# Mutating a nanobody against a Methylobacteriaceae glutathione peroxidase

The target, glutathione peroxidase from Methylobacteriaceae (possibly one domain of it): MSDQLPDRLSVNPNSPFYDEAVLARGVGVRFKGVEKNNVEEYCVSEGWVRLSAGKTLDRAGNPMTVKLKGPVEPYFREAPEA

The starting nanobody, numbered sequentially along its chain: QVQLQESGGGLVQAGGSLRLSCAASGTISSILFMGWYRQAPGKERELVAGIDSDGEPIYADSVKSRFTISRDNAKNTVYLQMNSLKPEDTAVYYCAALTEDSTDFKYWGQGTQVTVSS

This is the structural model for those sequences.
């Protein structure tokens, strides 16, 4: 199992950045130091997150997202065992 | 804390226009995104349009080209110009905000009714 989070990760199976094995470990995201719920995608190097904006779909049939620009810190929700 | 107050709703004939306003007060410097949601009877609340702090708009496909979102940073107010209104646009419209210090969309206005008659 990888102990590293990818630079970019999406929960959408249609995204090239989807990674089921990483997601299965439980991934949280802090944006500007505060955890955000409903994160659809993040990118650390580019400094953004996309949050779902409800059930509304975009033109491609994917959930509409709000892109927030700023410092991003992903983490595994599973606490380190020691 | 952020407070949101909607205004501008009402009754209008199909093909008509309305302009909704959402005024924000409180810790407004923390607002990352403001948007308009709507909820018709028996339906789920859906995002209609939103605008981030950089002024970048997003729109649901059902309202694209007919609705325009804009913001006046000096007044901390977001506007929704609704043109070519249809009966299916009838709903309670809610303003919502996402802030730096909240984990999700937390701040909502009380709603303003828009009714479009045929």
């Amino acid at each position: 199992m990888s102990d590293q989070l990818p630079d970019r990760l999406s929960v959408n199976p249609n995204s090239p950045f989807y990674d089921e094995a990483v997601l299965a470990r439980g991934v949280g995201v802090r944006f500007k130091g505060v955890e955000k719920n409903n994160v659809e995608e993040y990118c650390v190097s580019e400094g953004w997150v996309r949050l779902s904006a409800g059930k509304t779909l975009d033109r491609a049939g994917n959930p509409m997202t709000v892109k927030l620009k700023g410092p991003v810190e992903p983490y595994f929700r599973e606490a380190p065992e020691a | 804390q952020v407070q949101l107050q909607e205004s501008g709703g009402g009754l209008v004939q199909a093909g008509g226009s309305l302009r909704l306003s959402c005024a924000a007060s409180g810790t407004i410097s923390s607002i990352l995104f403001m948007g308009w949601y709507r909820q018709a009877p028996g339906k789920e609340r859906e995002l209609v349009a939103g605008i981030d702090s950089d002024g970048e708009p997003i729109y649901a496909d059902s309202v694209k080209s007919r609705f325009t979102i804009s913001r006046d940073n000096a007044k901390n107010t977001v506007y929704l110009q609704m043109n070519s209104l249809k009966p299916e646009d009838t709903a309670v419209y809610y303003c919502a905000a996402l802030t730096e210090d909240s984990t999700d969309f937390k701040y909502w206005g009380q709603g303003t009714q828009v009714t479009v008659s045929s």

All structures and all shifts in binding described here are computed predictions, unconfirmed by measurement.

## Leucine in place of Ile58

What happens with leucine in place of the binder's Ile58, a CDR2 residue resting against the target's Met64?

The variant ranks about level with the starting nanobody, which remains the working design. Leucine touches both Met64 and Val66, and the binder's Ala60 also meets Met64. Either hydrophobic isomer seems to suit this patch.

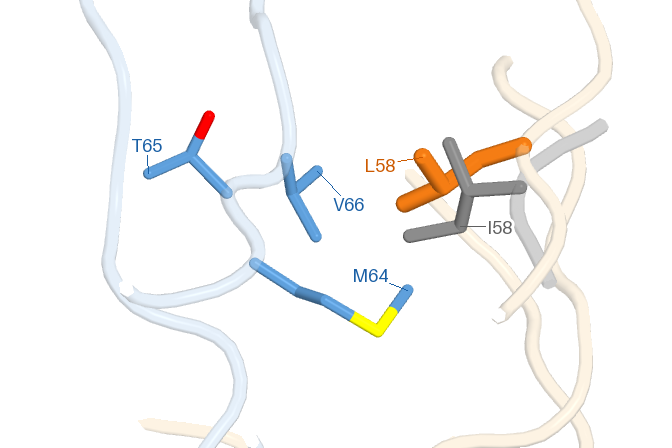
Leucine in place of Ile58 near Met64, Thr65 and Val66, with the old side chain gray, the new one orange and target residues blue. These views use one predicted model apiece and draw its polar contacts as dashes; the text goes by what most predictions agree on, which may be fewer bonds.

## Leucine in place of Phe33 and Ile58, tyrosine in place of Leu98, glycine in place of Asp101

How does that leucine fare with three more mutations? Phe33 in CDR1 lies against the target's Val66, and Ile58 against Met64. In CDR3, Leu98 meets Leu68, while Asp101 grazes Val34 and Lys36.

Predicted binding is far weaker, and the model cannot place the binder with confidence. Leucine at 58 is tolerated alone, so suspicion falls on the other mutations or on the combination.

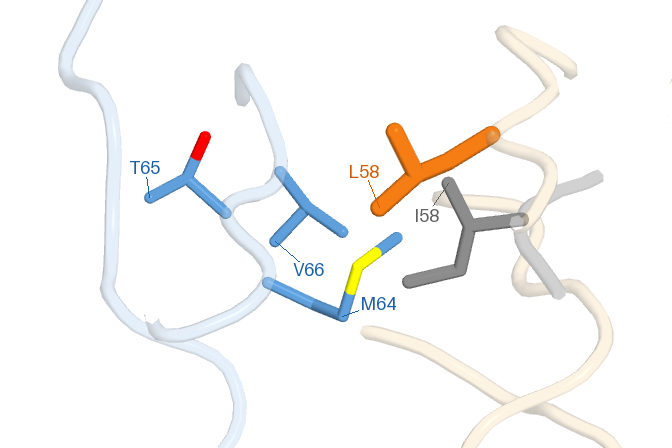
Leucine in place of Ile58, with the target's Met64, Thr65 and Val66.

## Glutamate in place of Asp101

Does a longer acid matter where the binder's Asp101 only brushes the target's Val34 and Lys36?

The rank hardly moves, and the mutation is not kept. Glutamate stays just as peripheral, forming no salt bridge with Lys36, while the binder's Ile58 slips off Met64.

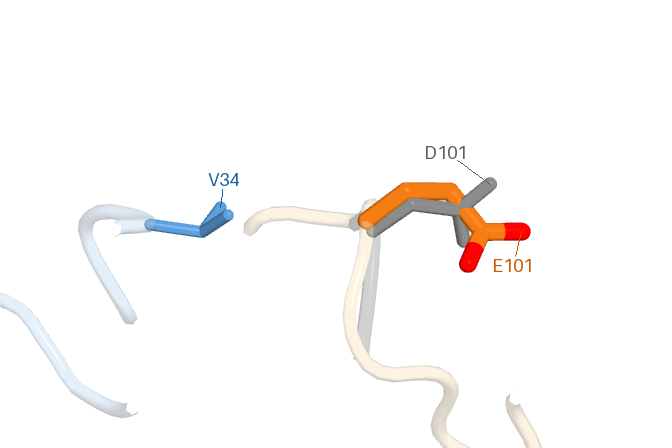
Glutamate in place of Asp101, beside the target's Val34.

## Isoleucine in place of Phe33, tryptophan in place of Asp54, tyrosine in place of Leu98 and Thr103

What follows when all three CDRs change? Phe33 and Leu98 cover the target's Val66 and Leu68, and Asp54 forms a salt bridge with Lys69. Thr103 leans on Glu35 and shares a backbone hydrogen bond with Asn37.

This variant is much less likely to bind, by the model, and has no reliable pose. Losing a charge pair and adding three bulky rings could each hurt, but their effects cannot be separated.

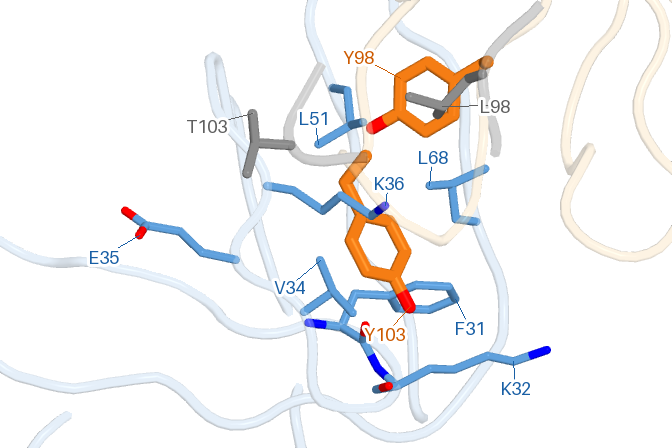
Tyrosine in place of Thr103 and Leu98, laid onto the earlier pose near the target's Phe31, Glu35, Lys36 and Leu68.

## Valine in place of Ser102

The binder's Ser102, in CDR3, hydrogen-bonds through its backbone to the target's Lys36. What does valine do here?

Predicted binding is essentially unchanged, so serine stays. Valine makes the same bond, suggesting that the side chain matters little. Elsewhere, the binder's Asp61 gains a salt bridge with Arg59.

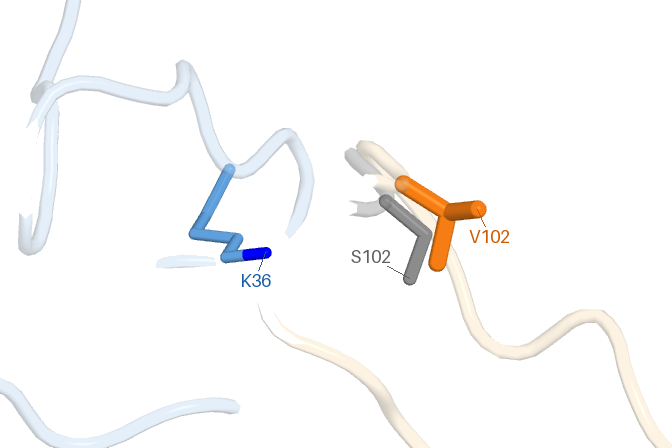
Valine in place of Ser102, next to the target's Lys36.

## Isoleucine in place of Leu98

Does branching matter where the binder's Leu98 presses on the target's Leu68?

The two designs rank about equally, and leucine is retained. Isoleucine only skims Leu51, Val66 and Leu68, and the binder's Ile58 leaves Met64. Close packing at 98 appears dispensable.

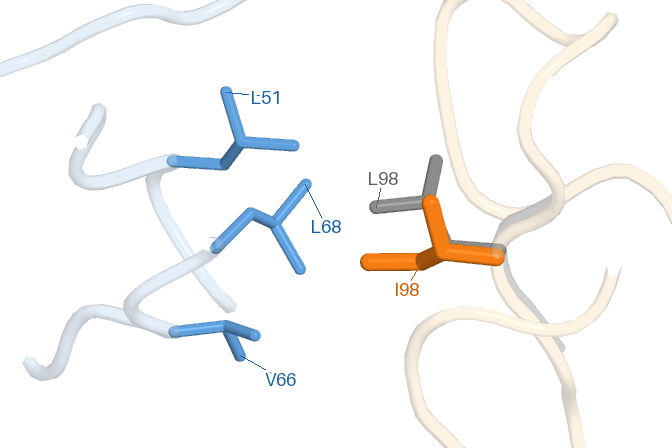
Isoleucine in place of Leu98, among the target's Leu51, Val66 and Leu68.

## Leucine in place of Thr103

What of a hydrophobic replacement for the binder's Thr103, which touches the target's Glu35 and pairs backbones with Asn37?

The score is much the same, and the working design stands. Leucine instead contacts Phe31, Val34 and Lys36, bonding to Lys36 through its backbone. The binder's Glu46, Ala60 and Phe105 gain contacts, while Leu32, Glu44 and Thr99 lose some. These trades may cancel out.

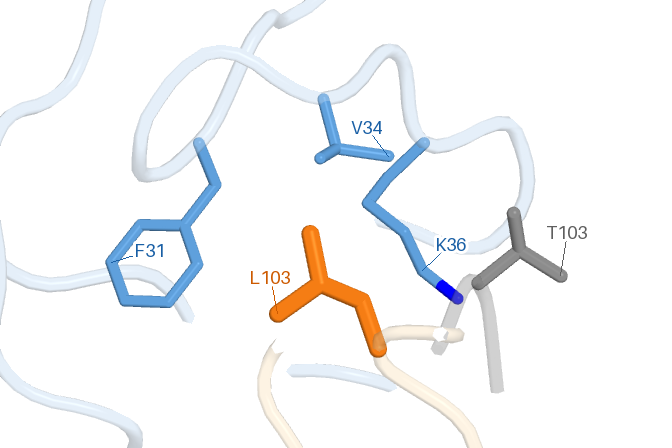
Leucine in place of Thr103, with the old binder laid onto the new pose near the target's Phe31, Val34 and Lys36.

## Lysine in place of Phe33

What does a positive charge do where the binder's Phe33 covers the target's Val66?

It is predicted to impair binding severely, and no trustworthy pose emerges. A charged, flexible chain is probably a poor substitute for a ring on this hydrophobic strand residue, especially with the target's Lys67 next door.

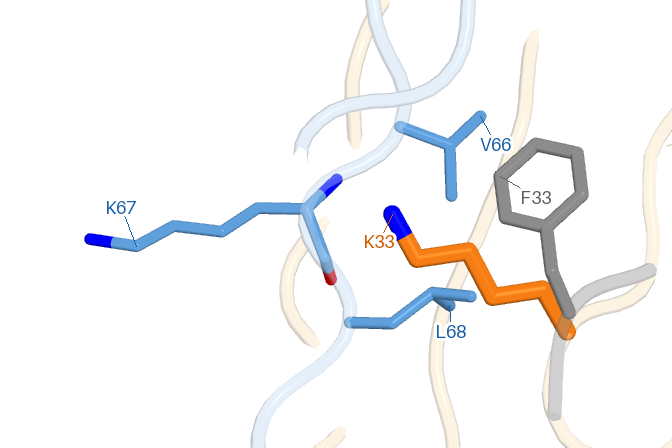
Lysine in place of Phe33, laid onto the earlier pose by the target's Val66, Lys67 and Leu68.

## Aspartate in place of Thr103

How does an acid compare with the binder's Thr103, given its contact with the target's Glu35 and backbone bond to Asn37?

The variant ranks lower. Aspartate touches Lys36 and hydrogen-bonds to Asn37, but the backbone pairing is gone. So are the binder's Glu44 salt bridge to Lys55, Ile58 contact with Met64 and Asp61 hydrogen bond to Arg59. Repulsion from Glu35 may unsettle the loop.

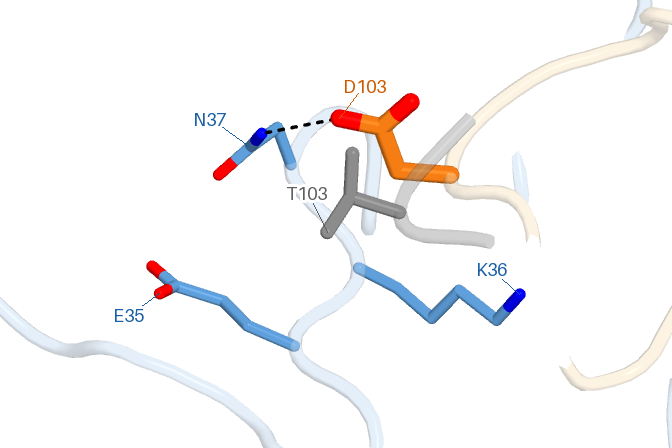
Aspartate in place of Thr103, with the target's Glu35, Lys36 and Asn37.

## Threonine in place of Asp101

What if the binder's Asp101, at the fringe of the target's Val34 and Lys36, loses its charge?

The variant is about as likely to bind, by the model, and is set aside. Threonine has the same faint contacts, so this position seems to contribute little.

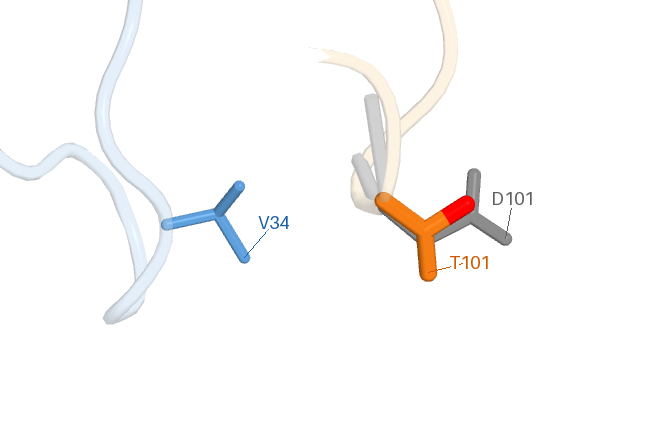
Threonine in place of Asp101, near the target's Val34.

## Threonine in place of Asp52

And what about removing the charge of the binder's Asp52, a CDR2 residue that scarcely reaches the target's Lys67?

Predicted binding is stronger, and this variant becomes the working design. Threonine lightly touches Val66, Lys67 and Leu68. The binder's Ala60 gains Met64, although Glu44 loses its salt bridge and Ile58 and Asp61 lose packing. A small neutral residue may sit more comfortably than an acid beside this partly hydrophobic strand.

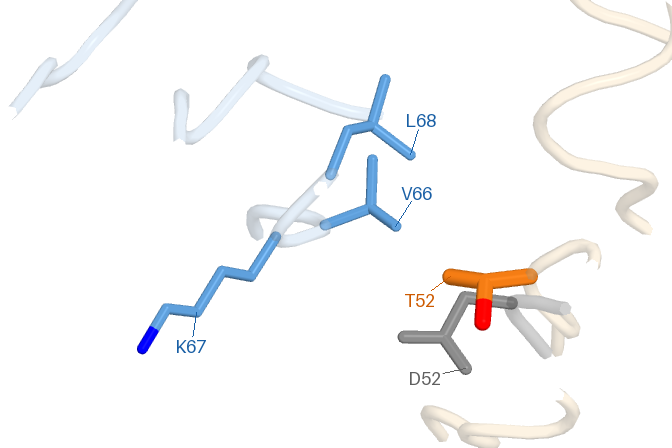
Threonine in place of Asp52, facing the target's Val66, Lys67 and Leu68.

## Tyrosine in place of Phe33

What does an added hydroxyl do to the binder's Phe33, the ring over the target's Val66?

It is predicted to improve binding, and tyrosine joins Thr52 in the working design. The ring still lies on Val66, while the binder's Asp61 regains packing on Arg59 and Ala60 leaves Met64. No new hydrogen bond appears, so the contacts do not explain the gain.

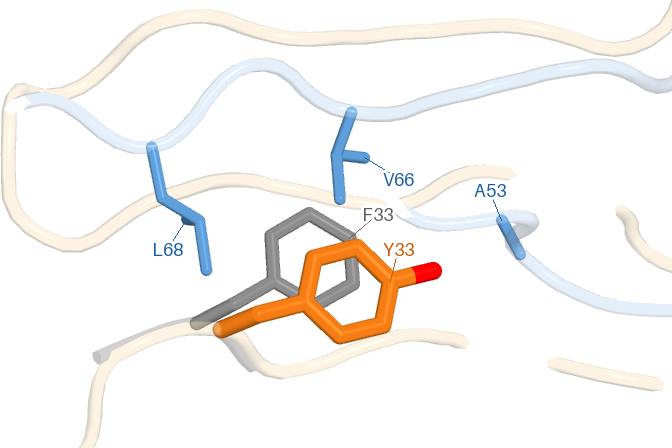
Tyrosine in place of Phe33, with the target's Ala53, Val66 and Leu68.

## Histidine in place of Thr52

The binder's Thr52 now nestles against the target's Leu68. How does histidine compare?

It is far inferior by the score, with no credible placement of the binder. The imidazole ring may be too large for the space beside the strand.

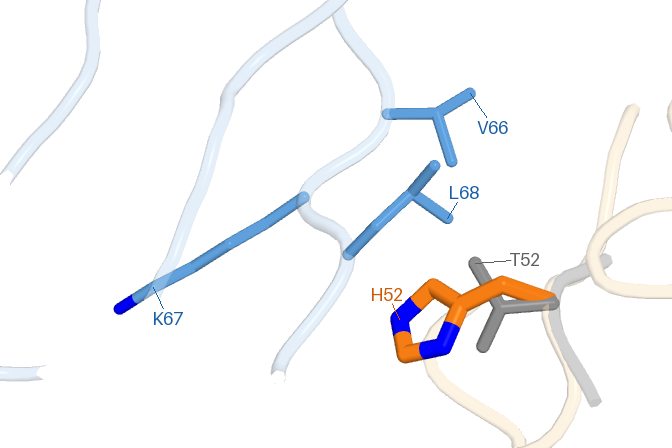
Histidine in place of Thr52, by the target's Val66, Lys67 and Leu68.

## Glutamate in place of Leu32 and Asp101, serine in place of Thr103, leucine in place of Phe105

What comes of these four together? Leu32 in CDR1 contacts the target's Phe31 and Leu68, and Asp101 grazes Val34 and Lys36. Thr103 meets Glu35 and the Asn37 backbone, while Phe105 in CDR3 rests on Ala53.

The variant ranks higher, and all four mutations enter the working design. Glu32 keeps both packing partners and adds a salt bridge to Lys36. Ser103 retains the Asn37 pairing and hydrogen-bonds to the Glu35 backbone. Glu101 barely reaches Val34, and Leu105 has no stable contact. The new polar bonds plausibly help, but no single mutation can be credited.

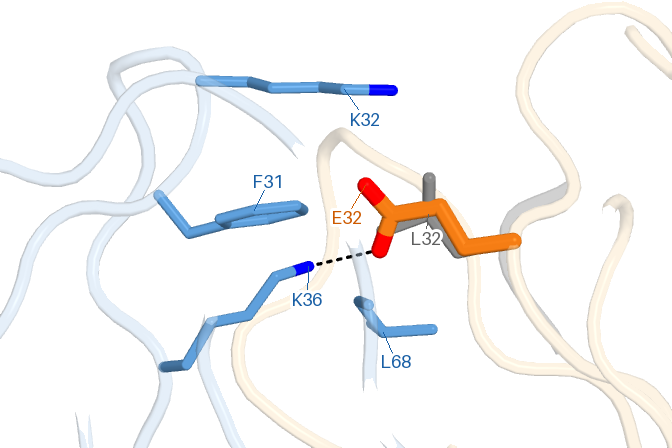
Glutamate in place of Leu32, with the target's Phe31, Lys32, Lys36 and Leu68.

## Valine in place of Thr52 and Ile58, arginine in place of Thr99, asparagine in place of Glu101

How does this set compare? Thr52 and Ile58 now lie on the target's Leu68 and Val66. Thr99 in CDR3 bonds to Lys36 through its backbone, and Glu101 skims Val34.

Predicted binding is much weaker. All four positions keep their contacts, and only the binder's Leu47 loses packing, on Thr56, which hardly explains the drop. Adding a positive charge and removing a negative one near Lys36 is a possible cause.

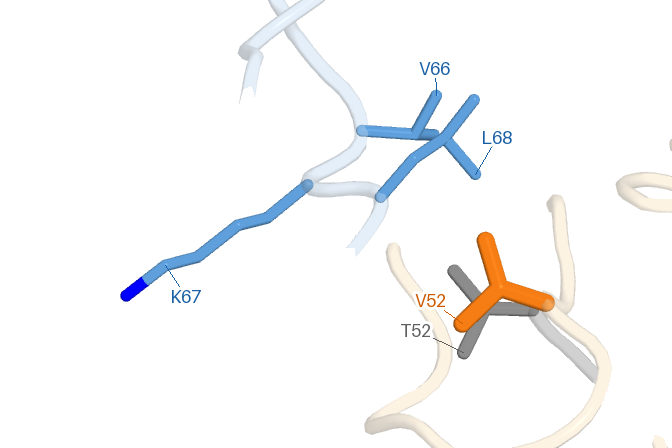
Valine in place of Thr52, with the target's Val66, Lys67 and Leu68.

## Tyrosine in place of Ser103

What does a ring do at the binder's Ser103, which hydrogen-bonds to the backbones of the target's Glu35 and Asn37?

The variant ranks far lower. Tyrosine spreads across Glu35, Lys36 and Asn37 and keeps the backbone pairing, but the Glu35 bond disappears, as does the bond from the binder's Asp104 to Asn37. Since leucine was tolerated earlier, the larger, rigid ring may be what disturbs these bonds.

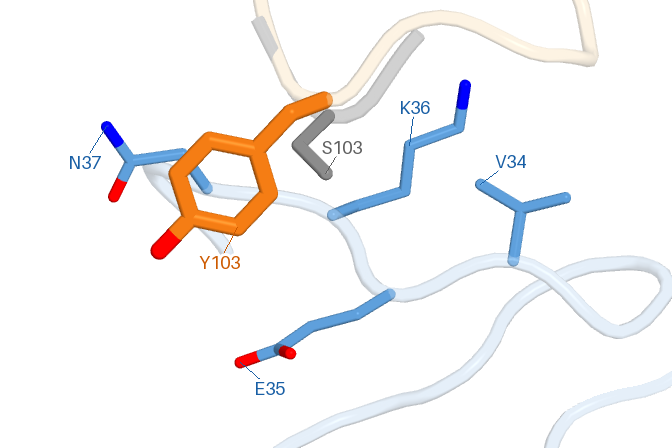
Tyrosine in place of Ser103, along the target's Val34, Glu35, Lys36 and Asn37.

## Arginine in place of Glu32, isoleucine in place of Leu98, lysine in place of Glu101, glycine in place of Ser103

What happens when two charge reversals accompany two other mutations? Glu32 touches the target's Phe31 and Leu68 and pairs with Lys36. Leu98 now only brushes Lys36, Leu51 and Leu68, Glu101 grazes Val34, and Ser103 bonds to Glu35 and Asn37.

The binder is far less likely to bind, by the model, and its pose is unresolved. Repulsion from the target's Lys32 and Lys36 is a reasonable guess, though glycine could also loosen CDR3.

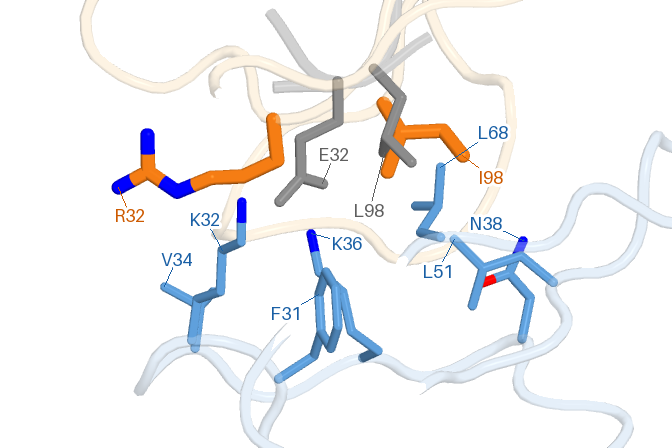
Arginine in place of Glu32 and isoleucine in place of Leu98, near the target's Phe31, Lys32, Lys36 and Leu68.

## What the predictions favor

The best design overall carries Glu32, Tyr33, Thr52, Glu101, Ser103 and Leu105. It ranks far above the start, with a moderately confident predicted interface.

Its sequence: QVQLQESGGGLVQAGGSLRLSCAASGTISSIEYMGWYRQAPGKERELVAGITSDGEPIYADSVKSRFTISRDNAKNTVYLQMNSLKPEDTAVYYCAALTEESSDLKYWGQGTQVTVSS

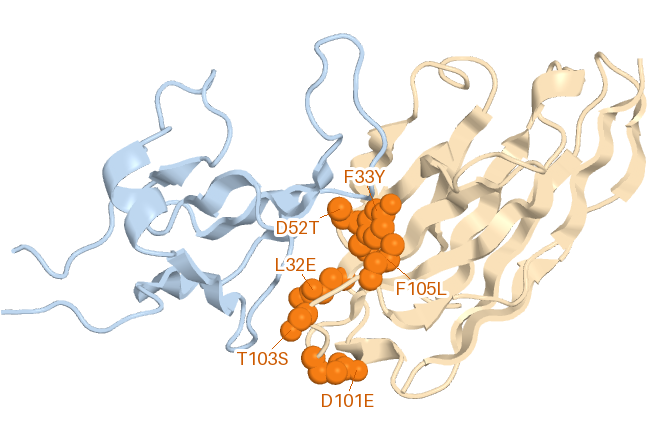
The final complex, with the target pale blue, the binder pale orange and side chains that differ from the start as orange spheres.

On the target's strand bearing Val66 and Leu68, the predictions favor an aromatic ring at binder position 33, preferably tyrosine, a small neutral threonine at 52, and isoleucine or leucine at 58. In the framework, the binder's Tyr37 and Leu47 hold the target's Ala53, Thr56 and Met64, and Asp61 pairs with Arg59.

Around the target's loop from Lys32 to Asn37, the favored design offers acids and hydrogen bonds. The binder's Glu32 and Glu100 pair with Lys36 and Lys32 respectively, the backbones at 99, 100 and 102 bond to Lys36, and a compact Ser103 works with Asp104 to hold Asn37. Positions 101 and 102 tolerate the single mutations tried.

The predictions argue against lysine at 33, histidine at 52, and aspartate or tyrosine at 103. Extra positive charge near the target's Lys36 also looks unwise, though that evidence comes only from combined mutations.